User: The target is a dTTP/UTP pyrophosphatase from Methanosarcinaceae, possibly just one domain of it, and the binder is a nanobody.

Target sequence: MERIILASASPRRKELLKMLTGDRFQVFTSSYDEGTAQKSDPAELVTRNSLGKAREVARHFNDGVIISADTVVLCREEILGKPDNAAMAKGMLRKVSGQQVQAITGITVLDVSRNREITRHEITNLWIKQLSEEDVESYVNSGEPFGKAGAFAVQGKGALFVERIEGDFFNAVGLPLFRLGRMLKEMGIQL

Starting nanobody: QVQLVESGGGSVQAGGSLRLSCAASGQTSDIQAMGWFRQAPGKEREGVAALYKITGTTYYADSVKGRFTVSLDNAKNTVYLQMNSLKPEDTALYYCAAALIVPPRGINWKDFDYWGQGTQVTVSA

Predicted starting complex, target first:
């Protein structure tokens, strides 16, 4: 059984990884300085960030399998990160209101002892209902938007806003489990 | 699947230059590194130059450092090998190759699993 290290502090990614491994992983948060350039290709941005996180964490270990991820939401060619405050959260929700958006995640698997890495990305399409101002205000007041790319969560109270999902649901939550499983198999890593 | 097609080979006198191209098609988003190998008559195939797609990091065999430059055009999914100051010992069949799994640091020429058919480079004295 390989020692697994999740290079993410995200509660959602921890819960998703538990579905595959149970509690048989440890968390080690990366200090990698992430890029958020608005003019970058979203897939290139998230793959670069996930790779940077995994490589930074790898320097602290002599063995183990590191899993990292980075997620953005793309709406009408604009990359939406995580809101810093309520005003930003409301602004992001108004942008995604009534739109098709994409959750785009870069994932890296790095095997320290075998000196091997693989990086992929995953895209999930989401259709957001038209939000009223009351929807926006009450949702931001709940606190759920904070820590979420695009200021919403598909699996929480924000589920009421998501009309349709096309693609990997777990990617929309924060970690594309099917693709991750494929990547682990390609690397010869057993869960 | 990944498919690779080389072009740009030919004959040149020593001291000359050639530029090789390799177009990748298929599942090109899965590629982690692209590179060039060569095989001279009666010798084993050897790594020449490689480029990691995400980071842009390059690696060269000692015999070609300073003379060859590998580069990538992401929009065309095309890797190039600029070969300057060519020597007769550079005469070989040059192969484009791709790797889907790579080391985080350094280069392992054995990681390349996808290959083109090769393009001949001949350097006369």
């Amino acid at each position: 059984m390989e020692r697994i290290i999740l290079a993410s502090a995200s509660p959602r990614r921890k819960e998703l990884l538990k579905m595959l491994t149970g509690d048989r992983f440890q968390v080690f948060t990366s200090s990698y300085d992430e890029g958020t350039a608005q003019k970058s290709d979203p897939a290139e941005l998230v793959t670069r960030n996930s790779l940077g996180k995994a490589r930074e964490v790898a320097r602290h270990f002599n063995d183990g399998v590191i899993i990292s991820a980075d997620t953005v939401v793309l709406c009408r060619e604009e990359i939406l990160g995580k809101p810093d405050n309520a005003a930003m959260a409301k602004g992001m929700l108004r942008k995604v209101s009534g739109q098709q958006v994409q959750a785009i995640t870069g994932i890296t698997v790095l095997d320290v002892s075998r000196n091997r890495e693989i990086t992929r990305h995953e895209i999930t399409n989401l259709w957001i209902k038209q939000l009223s101002e009351e929807d926006v205000e009450s949702y931001v007041n709940s606190g759920e938007p904070f820590g979420k790319a695009g200021a919403f969560a598909v699996q929480g109270k924000g589920a009421l806003f998501v009309e349709r999902i096309e693609g990997d649901f777990f990617n929309a939550v924060g970690l594309p489990l099917f693709r991750l499983g494929r990547m682990l198999k390609e690397m010869g890593i057993q869960l | 699947q990944v498919q690779l097609v080389e072009s740009g080979g030919g004959s040149v006198q020593a001291g000359g230059s050639l530029r090789l191209s390799c177009a990748a098609s298929g599942q090109t988003s899965d590629i982690q590194a692209m590179g060039w190998f060569r095989q001279a008559p009666g010798k084993e195939r050897e790594g020449v130059a490689a480029l990691y797609k995400i980071t842009g990091t390059t690696y060269y065999a000692d015999s070609v450092k300073g003379r060859f430059t590998v580069s990538l055009d992401n929009a065309k999914n095309t890797v190039y090998l600029q070969m300057n100051s060519l020597k007769p010992e550079d005469t070989a069949l040059y192969y484009c190759a791709a790797a889907l799994i790579v080391p985080p640091r350094g280069i392992n020429w054995k990681d390349f699993d996808y290959w083109g058919q090769g393009t001949q480079v001949t350097v006369s004295a």

Where does the nanobody sit?

Reply: It lies against the target's strand from N115 to H121 and the nearby helices carrying T47, R48, L51 and M187. Its CDR1 and CDR3 loops meet the strand, and CDR2 reaches the helix around L51. Numbering is sequential along each chain, with no antibody scheme. Every structure and change in binding described here is computed, not measured.

User: Consider T55W with L100F in the nanobody. Does the pair raise, lower or preserve binding?

Reply: It lowers predicted binding sharply. T55 in CDR2 only grazes the target's L51 and R55, and L100 in CDR3 only grazes its I118 and R120. With aromatic rings at both positions, no reliable complex emerges. Bulk may be the problem, but neither replacement can be singled out.

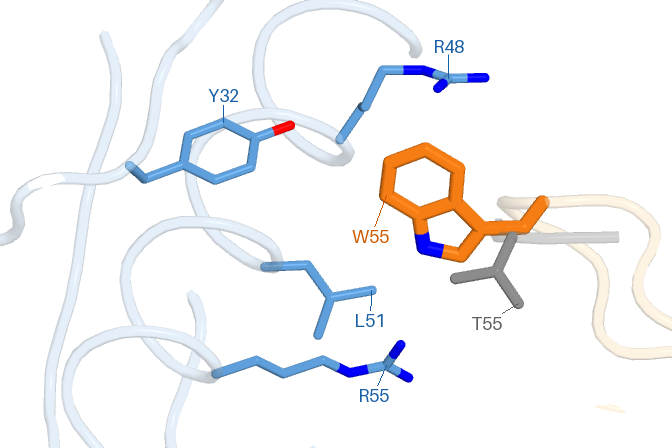
The binder's T55W near target Y32, R48, L51 and R55, with the old side chain gray, the new one orange and target residues blue. The close-ups each come from a single predicted structure, whose polar contacts are dashed; the discussion ignores those that don't recur across predictions.

User: Does the P103L mutant represent an improvement?

Reply: No, it is a large predicted regression. P103 in CDR3 has only slight contact with target N115 and E117, yet leucine leaves the binding arrangement uncertain. Such faint contacts don't explain the loss.

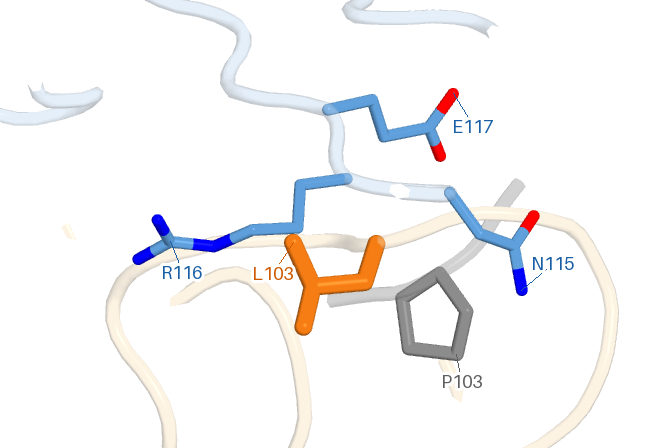
P103L laid onto the parent's position, beside target N115, R116 and E117.

User: Does P104V leave affinity intact?

Reply: Predicted affinity actually increases greatly. P104 in CDR3 rests against target L110, N115, R116 and E117, and its backbone hydrogen-bonds to target R55. Valine keeps that packing and trades the R55 bond for backbone hydrogen bonding to N115, which the binder's R105 also picks up. Unlike proline, valine has a backbone NH to donate, which probably helps the loop pair with the strand. This mutant becomes the parent sequence.

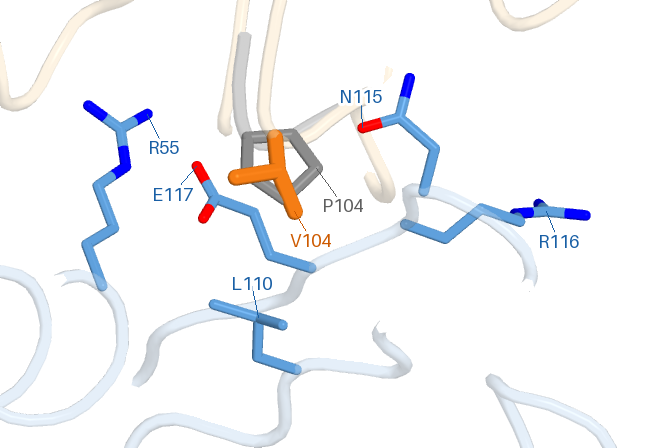
P104V among target R55, L110, N115, R116 and E117.

User: Would you keep or drop a mutant with I54K and V102H?

Reply: Drop it; predicted binding suffers badly. I54 in CDR2 nestles among target T47, R48, L51 and T119, while V102 in CDR3 lies against target E117 and pairs with its backbone. The mutant has no dependable placement. Lysine plausibly suits that partly nonpolar patch beside an arginine poorly, though histidine could also be responsible.

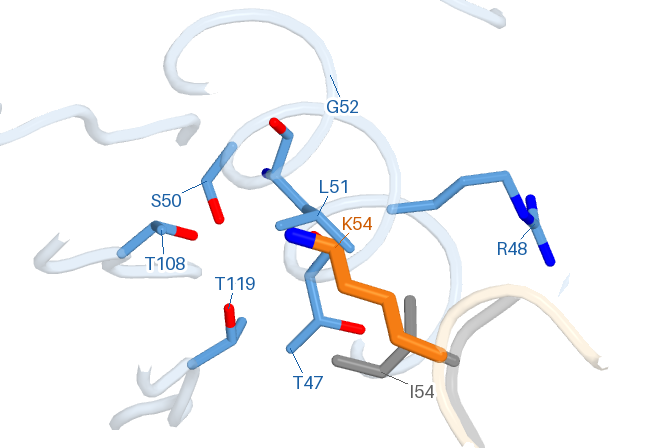
I54K overlaid on the parent's position, with target T47, R48, L51 and T119 among the residues drawn.

User: Would ordering D30L, Q32E and L100W together give me a better binder?

Reply: No, a much worse one is predicted. In CDR1, D30 forms a salt bridge with target R120, and Q32 contacts I118 and hydrogen-bonds to the T119 backbone. L100 is only marginally involved. The mutant's complex is too uncertain to read. Leucine cannot form the salt bridge, but the other replacements may contribute too.

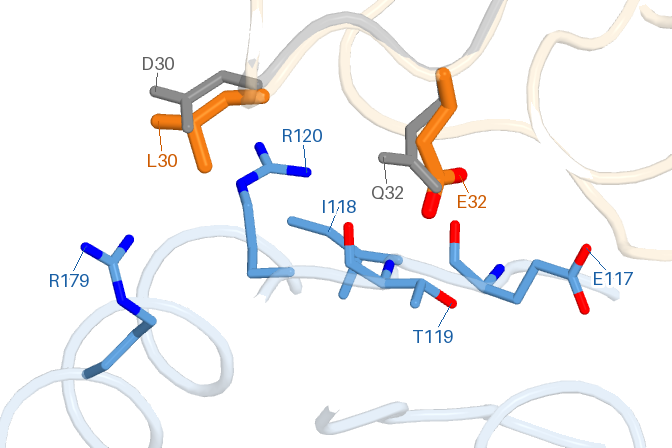
Q32E and D30L superimposed on the parent's position, near target E117 to R120 and R179.

User: Is I101K with R105K tolerated without loss of affinity?

Reply: No, much of the predicted affinity is lost. I101 in CDR3 sits against target R116, I118, E186 and M187, and R105 reaches N115 through its backbone. With both lysines, no convincing complex appears. Putting a charge against I118 and M187 is the likelier cause, since lysine at 105 is a conservative change.

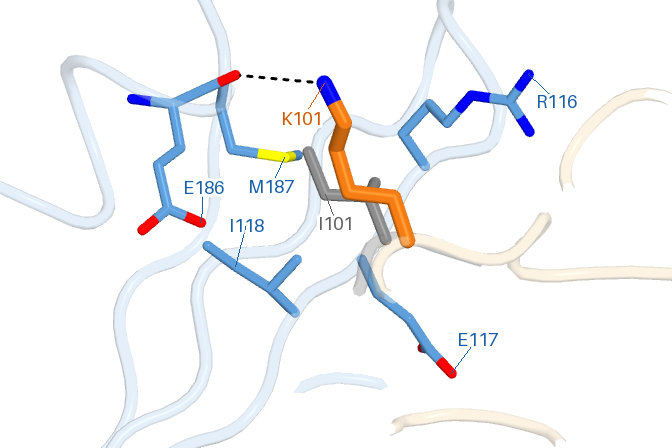
I101K beside target R116, E117, I118, E186 and M187.

User: Consider I101V with V102I. Which way does binding move?

Reply: Far down, in the prediction. I102 keeps valine's packing and backbone pairing with target E117. V101 still touches target R116 and I118 but no longer reaches E186 or M187. This suggests that isoleucine's extra carbon matters at 101, although the replacement is not tested alone.

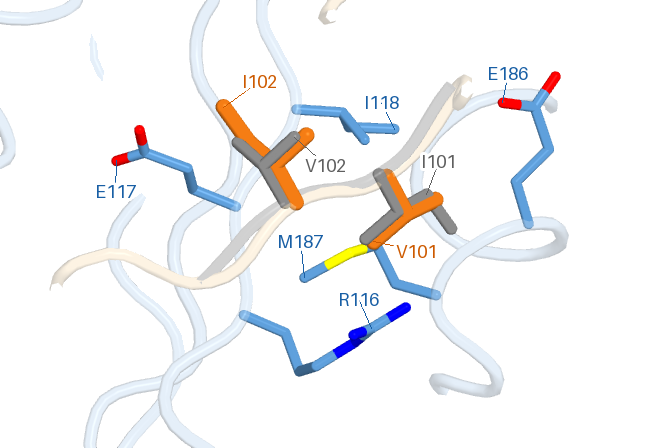
I101V and V102I with target R116 to I118, E186 and M187.

User: Is R105T an improvement?

Reply: No; predicted binding is about the same. Both residues hydrogen-bond to target N115 through their backbone, which may be why the side chain matters little here. The parent sequence keeps R105.

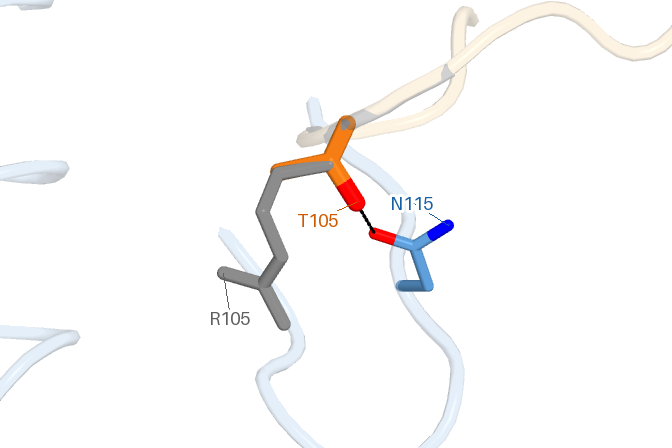
R105T next to target N115.

User: Do S29N and Q32N together leave affinity intact?

Reply: Predicted affinity in fact rises. S29 in CDR1 hardly reaches target H121, whereas asparagine lies against it and hydrogen-bonds to both its side chain and backbone. The shorter N32 loses glutamine's bond to T119 and only skims the strand. Elsewhere, the binder's D111 gains a salt bridge with target R116, and R105 loses its bond to N115. N29 looks the likelier contributor, but both replacements enter the parent sequence together.

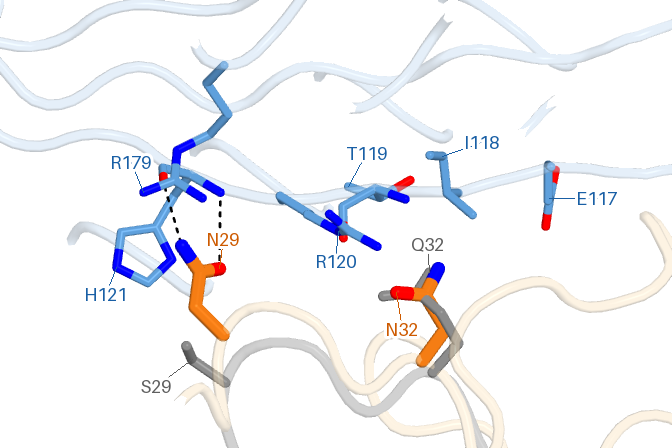
Q32N and S29N along target E117 to H121, with R179 also drawn.

User: Would you keep or drop I54G, T55W and R105T in combination?

Reply: Drop it; binding is predicted to be far weaker. Glycine gives up I54's snug fit among target T47, R48, L51 and T119, leaving faint contact with R48 and L51. W55 finds target Y32 and G52, and T105 makes a backbone bond to N115. Since R105T alone changed little earlier, the CDR2 replacements are the likelier cause.

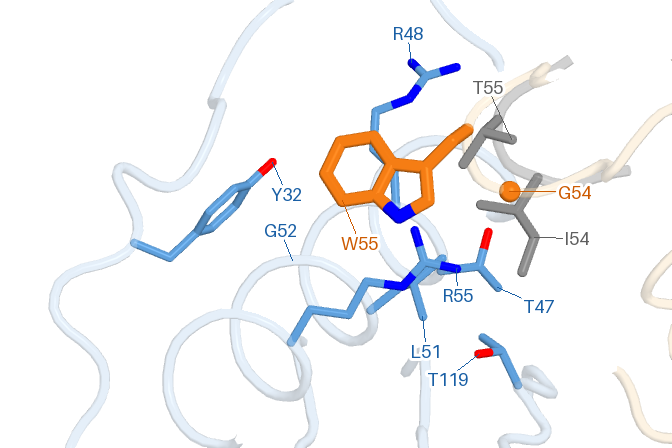
I54G and T55W near target Y32, T47, R48, L51, G52, R55 and T119.

User: Would ordering D30W, L100K and P103S get me a better binder?

Reply: No, the prediction is for a far worse one. W30 still leans on target R120 but loses aspartate's salt bridge. K100 forms a new one with target E186, and S103 stays as peripheral as proline. The binder's N74 also loses a hydrogen bond to target E44. Leaving R120 unpaired and placing a positive charge nearby may outweigh the new bridge.

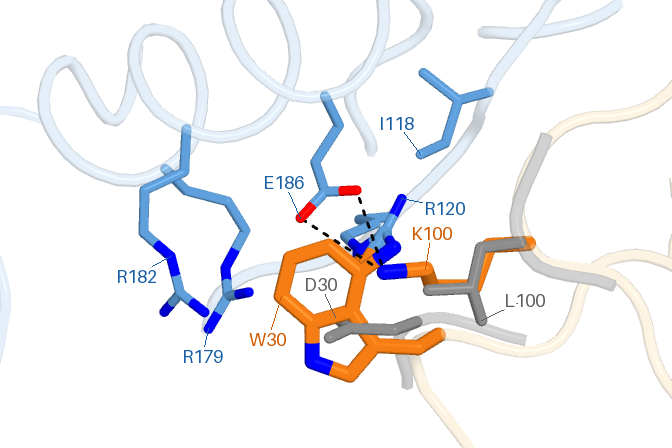
D30W and L100K with target I118, R120, R179, R182 and E186.

User: Are T55E, L100E and P103D tolerated together?

Reply: Yes, and predicted affinity even improves. Where threonine and leucine made only glancing contact, E55 forms a salt bridge with target R55 and E100 with target R120. D103 remains marginal. There are costs: the glutamates sit near the like charges of target E117 and E186, respectively, and the binder's I101 loses contact with I118. Pairing with the arginines plausibly outweighs these, though no replacement is isolated. All three join the parent sequence.

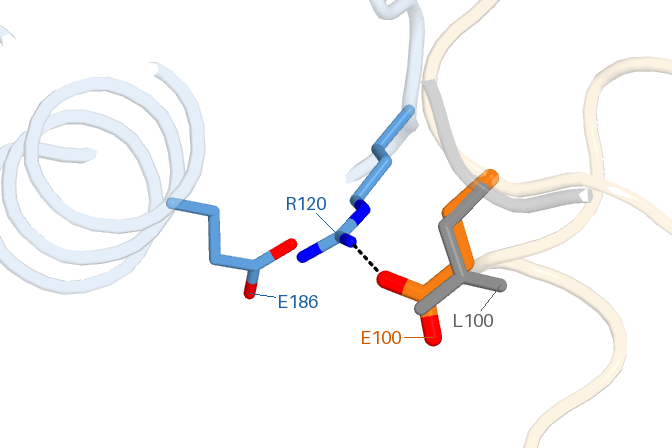
L100E with target R120 and E186.

User: Consider N32A. Does it raise, lower or preserve binding?

Reply: It lowers predicted binding considerably. In the current parent sequence, N32 lies against target T119 and hydrogen-bonds to its backbone, as the original glutamine did. Alanine makes no lasting contact. The binder's D30 gains a backbone bond to R120, but that apparently cannot replace a side-chain amide gripping the strand.

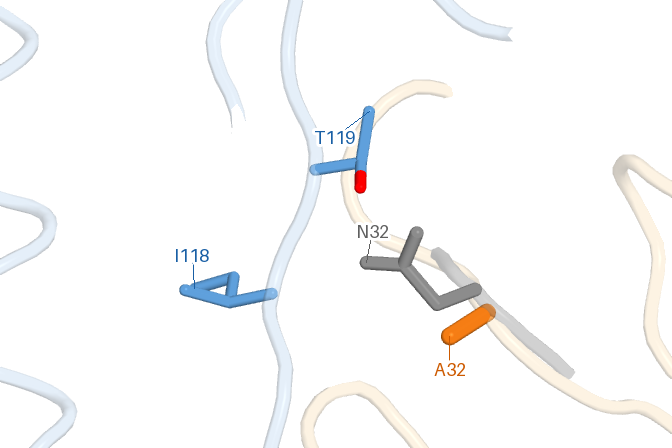
N32A beside target I118 and T119.

User: Does the mutant with N29M, N32G and V102S represent an improvement?

Reply: No, a severe regression is predicted. It removes the amides that hydrogen-bond to target H121 and T119, along with the valine side chain lying against E117, and the nanobody can no longer be placed with confidence. Losing N32 fits the alanine result, but each replacement's share is unknown.

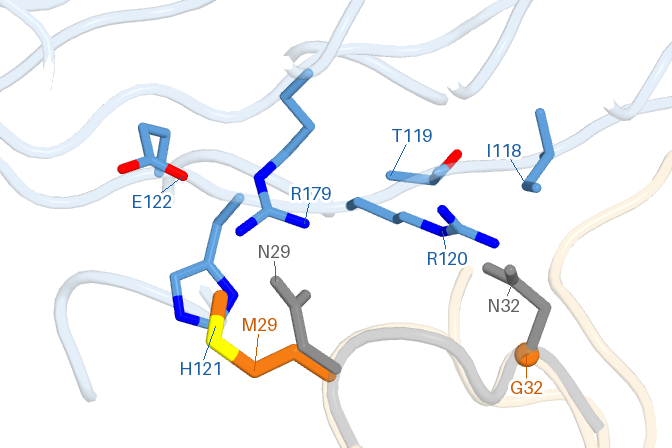
N29M and N32G laid onto the parent's position, near target I118 to E122 and R179.

User: Does R105F leave affinity intact?

Reply: No, predicted affinity drops. R105 now rests against target N115, which phenylalanine only brushes. The binder's E55 gains packing with target L51 and R55, and D103 gains a salt bridge to R116, so the contacts don't fully explain the decline. Given threonine's earlier result, the position may simply prefer a polar residue.

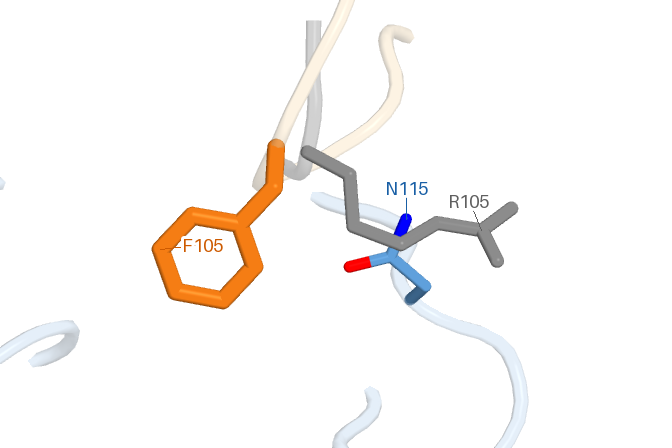
R105F next to target N115.

User: Keep or drop I54V with D111I?

Reply: Drop it; modelled binding suffers heavily. V54 retains target T47, L51 and T119 but loses isoleucine's packing and backbone bond with R48. In CDR3, I111 gives up aspartate's salt bridge to target R116 and makes no stable contact in its place. Either loss, or both, could account for the result.

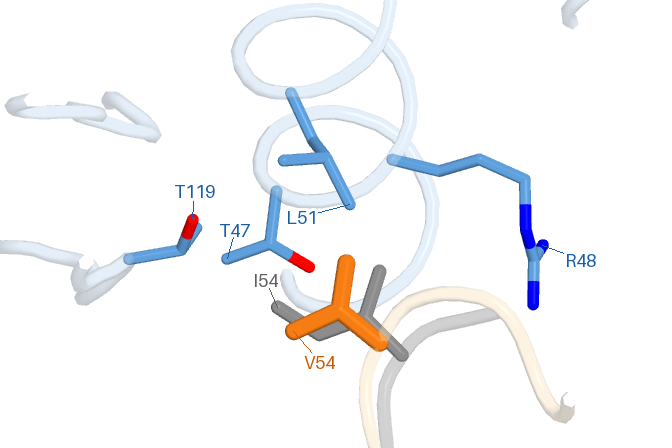
I54V among target T47, R48, L51 and T119.

User: Would ordering D30E give me a better binder than I have now?

Reply: No, a roughly equivalent one is predicted. Glutamate keeps the packing and salt bridge with target R120, while coming close to the like charge of E186. Either acid seems to serve, and the parent sequence keeps D30.

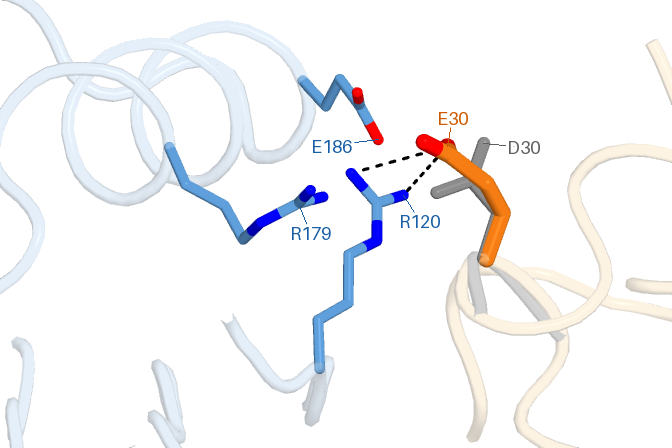
D30E with target R120, R179 and E186.

User: Which design is best overall?

Reply: The one carrying S29N, Q32N, T55E, L100E, P103D and P104V. It is predicted to bind far better than the start, with a confidently modelled interface.

Final nanobody: QVQLVESGGGSVQAGGSLRLSCAASGQTNDINAMGWFRQAPGKEREGVAALYKIEGTTYYADSVKGRFTVSLDNAKNTVYLQMNSLKPEDTALYYCAAAEIVDVRGINWKDFDYWGQGTQVTVSA

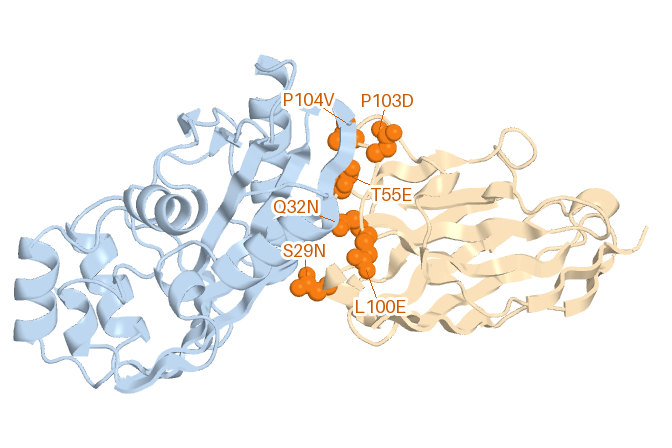
The final complex, with the target pale blue, the binder pale orange and the side chains that differ from the start as orange spheres.

User: What does this target want from a binder?

Reply: The predictions favor hydrogen bonding along the target's strand from N115 to H121. In the binder, V102 and V104 pair with the backbone at target E117 and N115, and valine in place of proline at 104 is the clearest single gain. Side-chain amides at 29 and 32 hold target H121 and T119.

They also favor acids facing the target's arginines: aspartate or glutamate at 30 and glutamate at 100 for R120, glutamate at 55 for R55, and aspartate at 111 for R116. Isoleucine suits both 54, by target L51, and 101, by target M187, while 105 accepts arginine or threonine.

They argue against alanine at 32, leucine at 103 and phenylalanine at 105, each unfavorable alone. On evidence from combined replacements only, they also discourage shrinking or charging either isoleucine, putting aromatic rings at 55 or 100, and removing the acids at 30 or 111.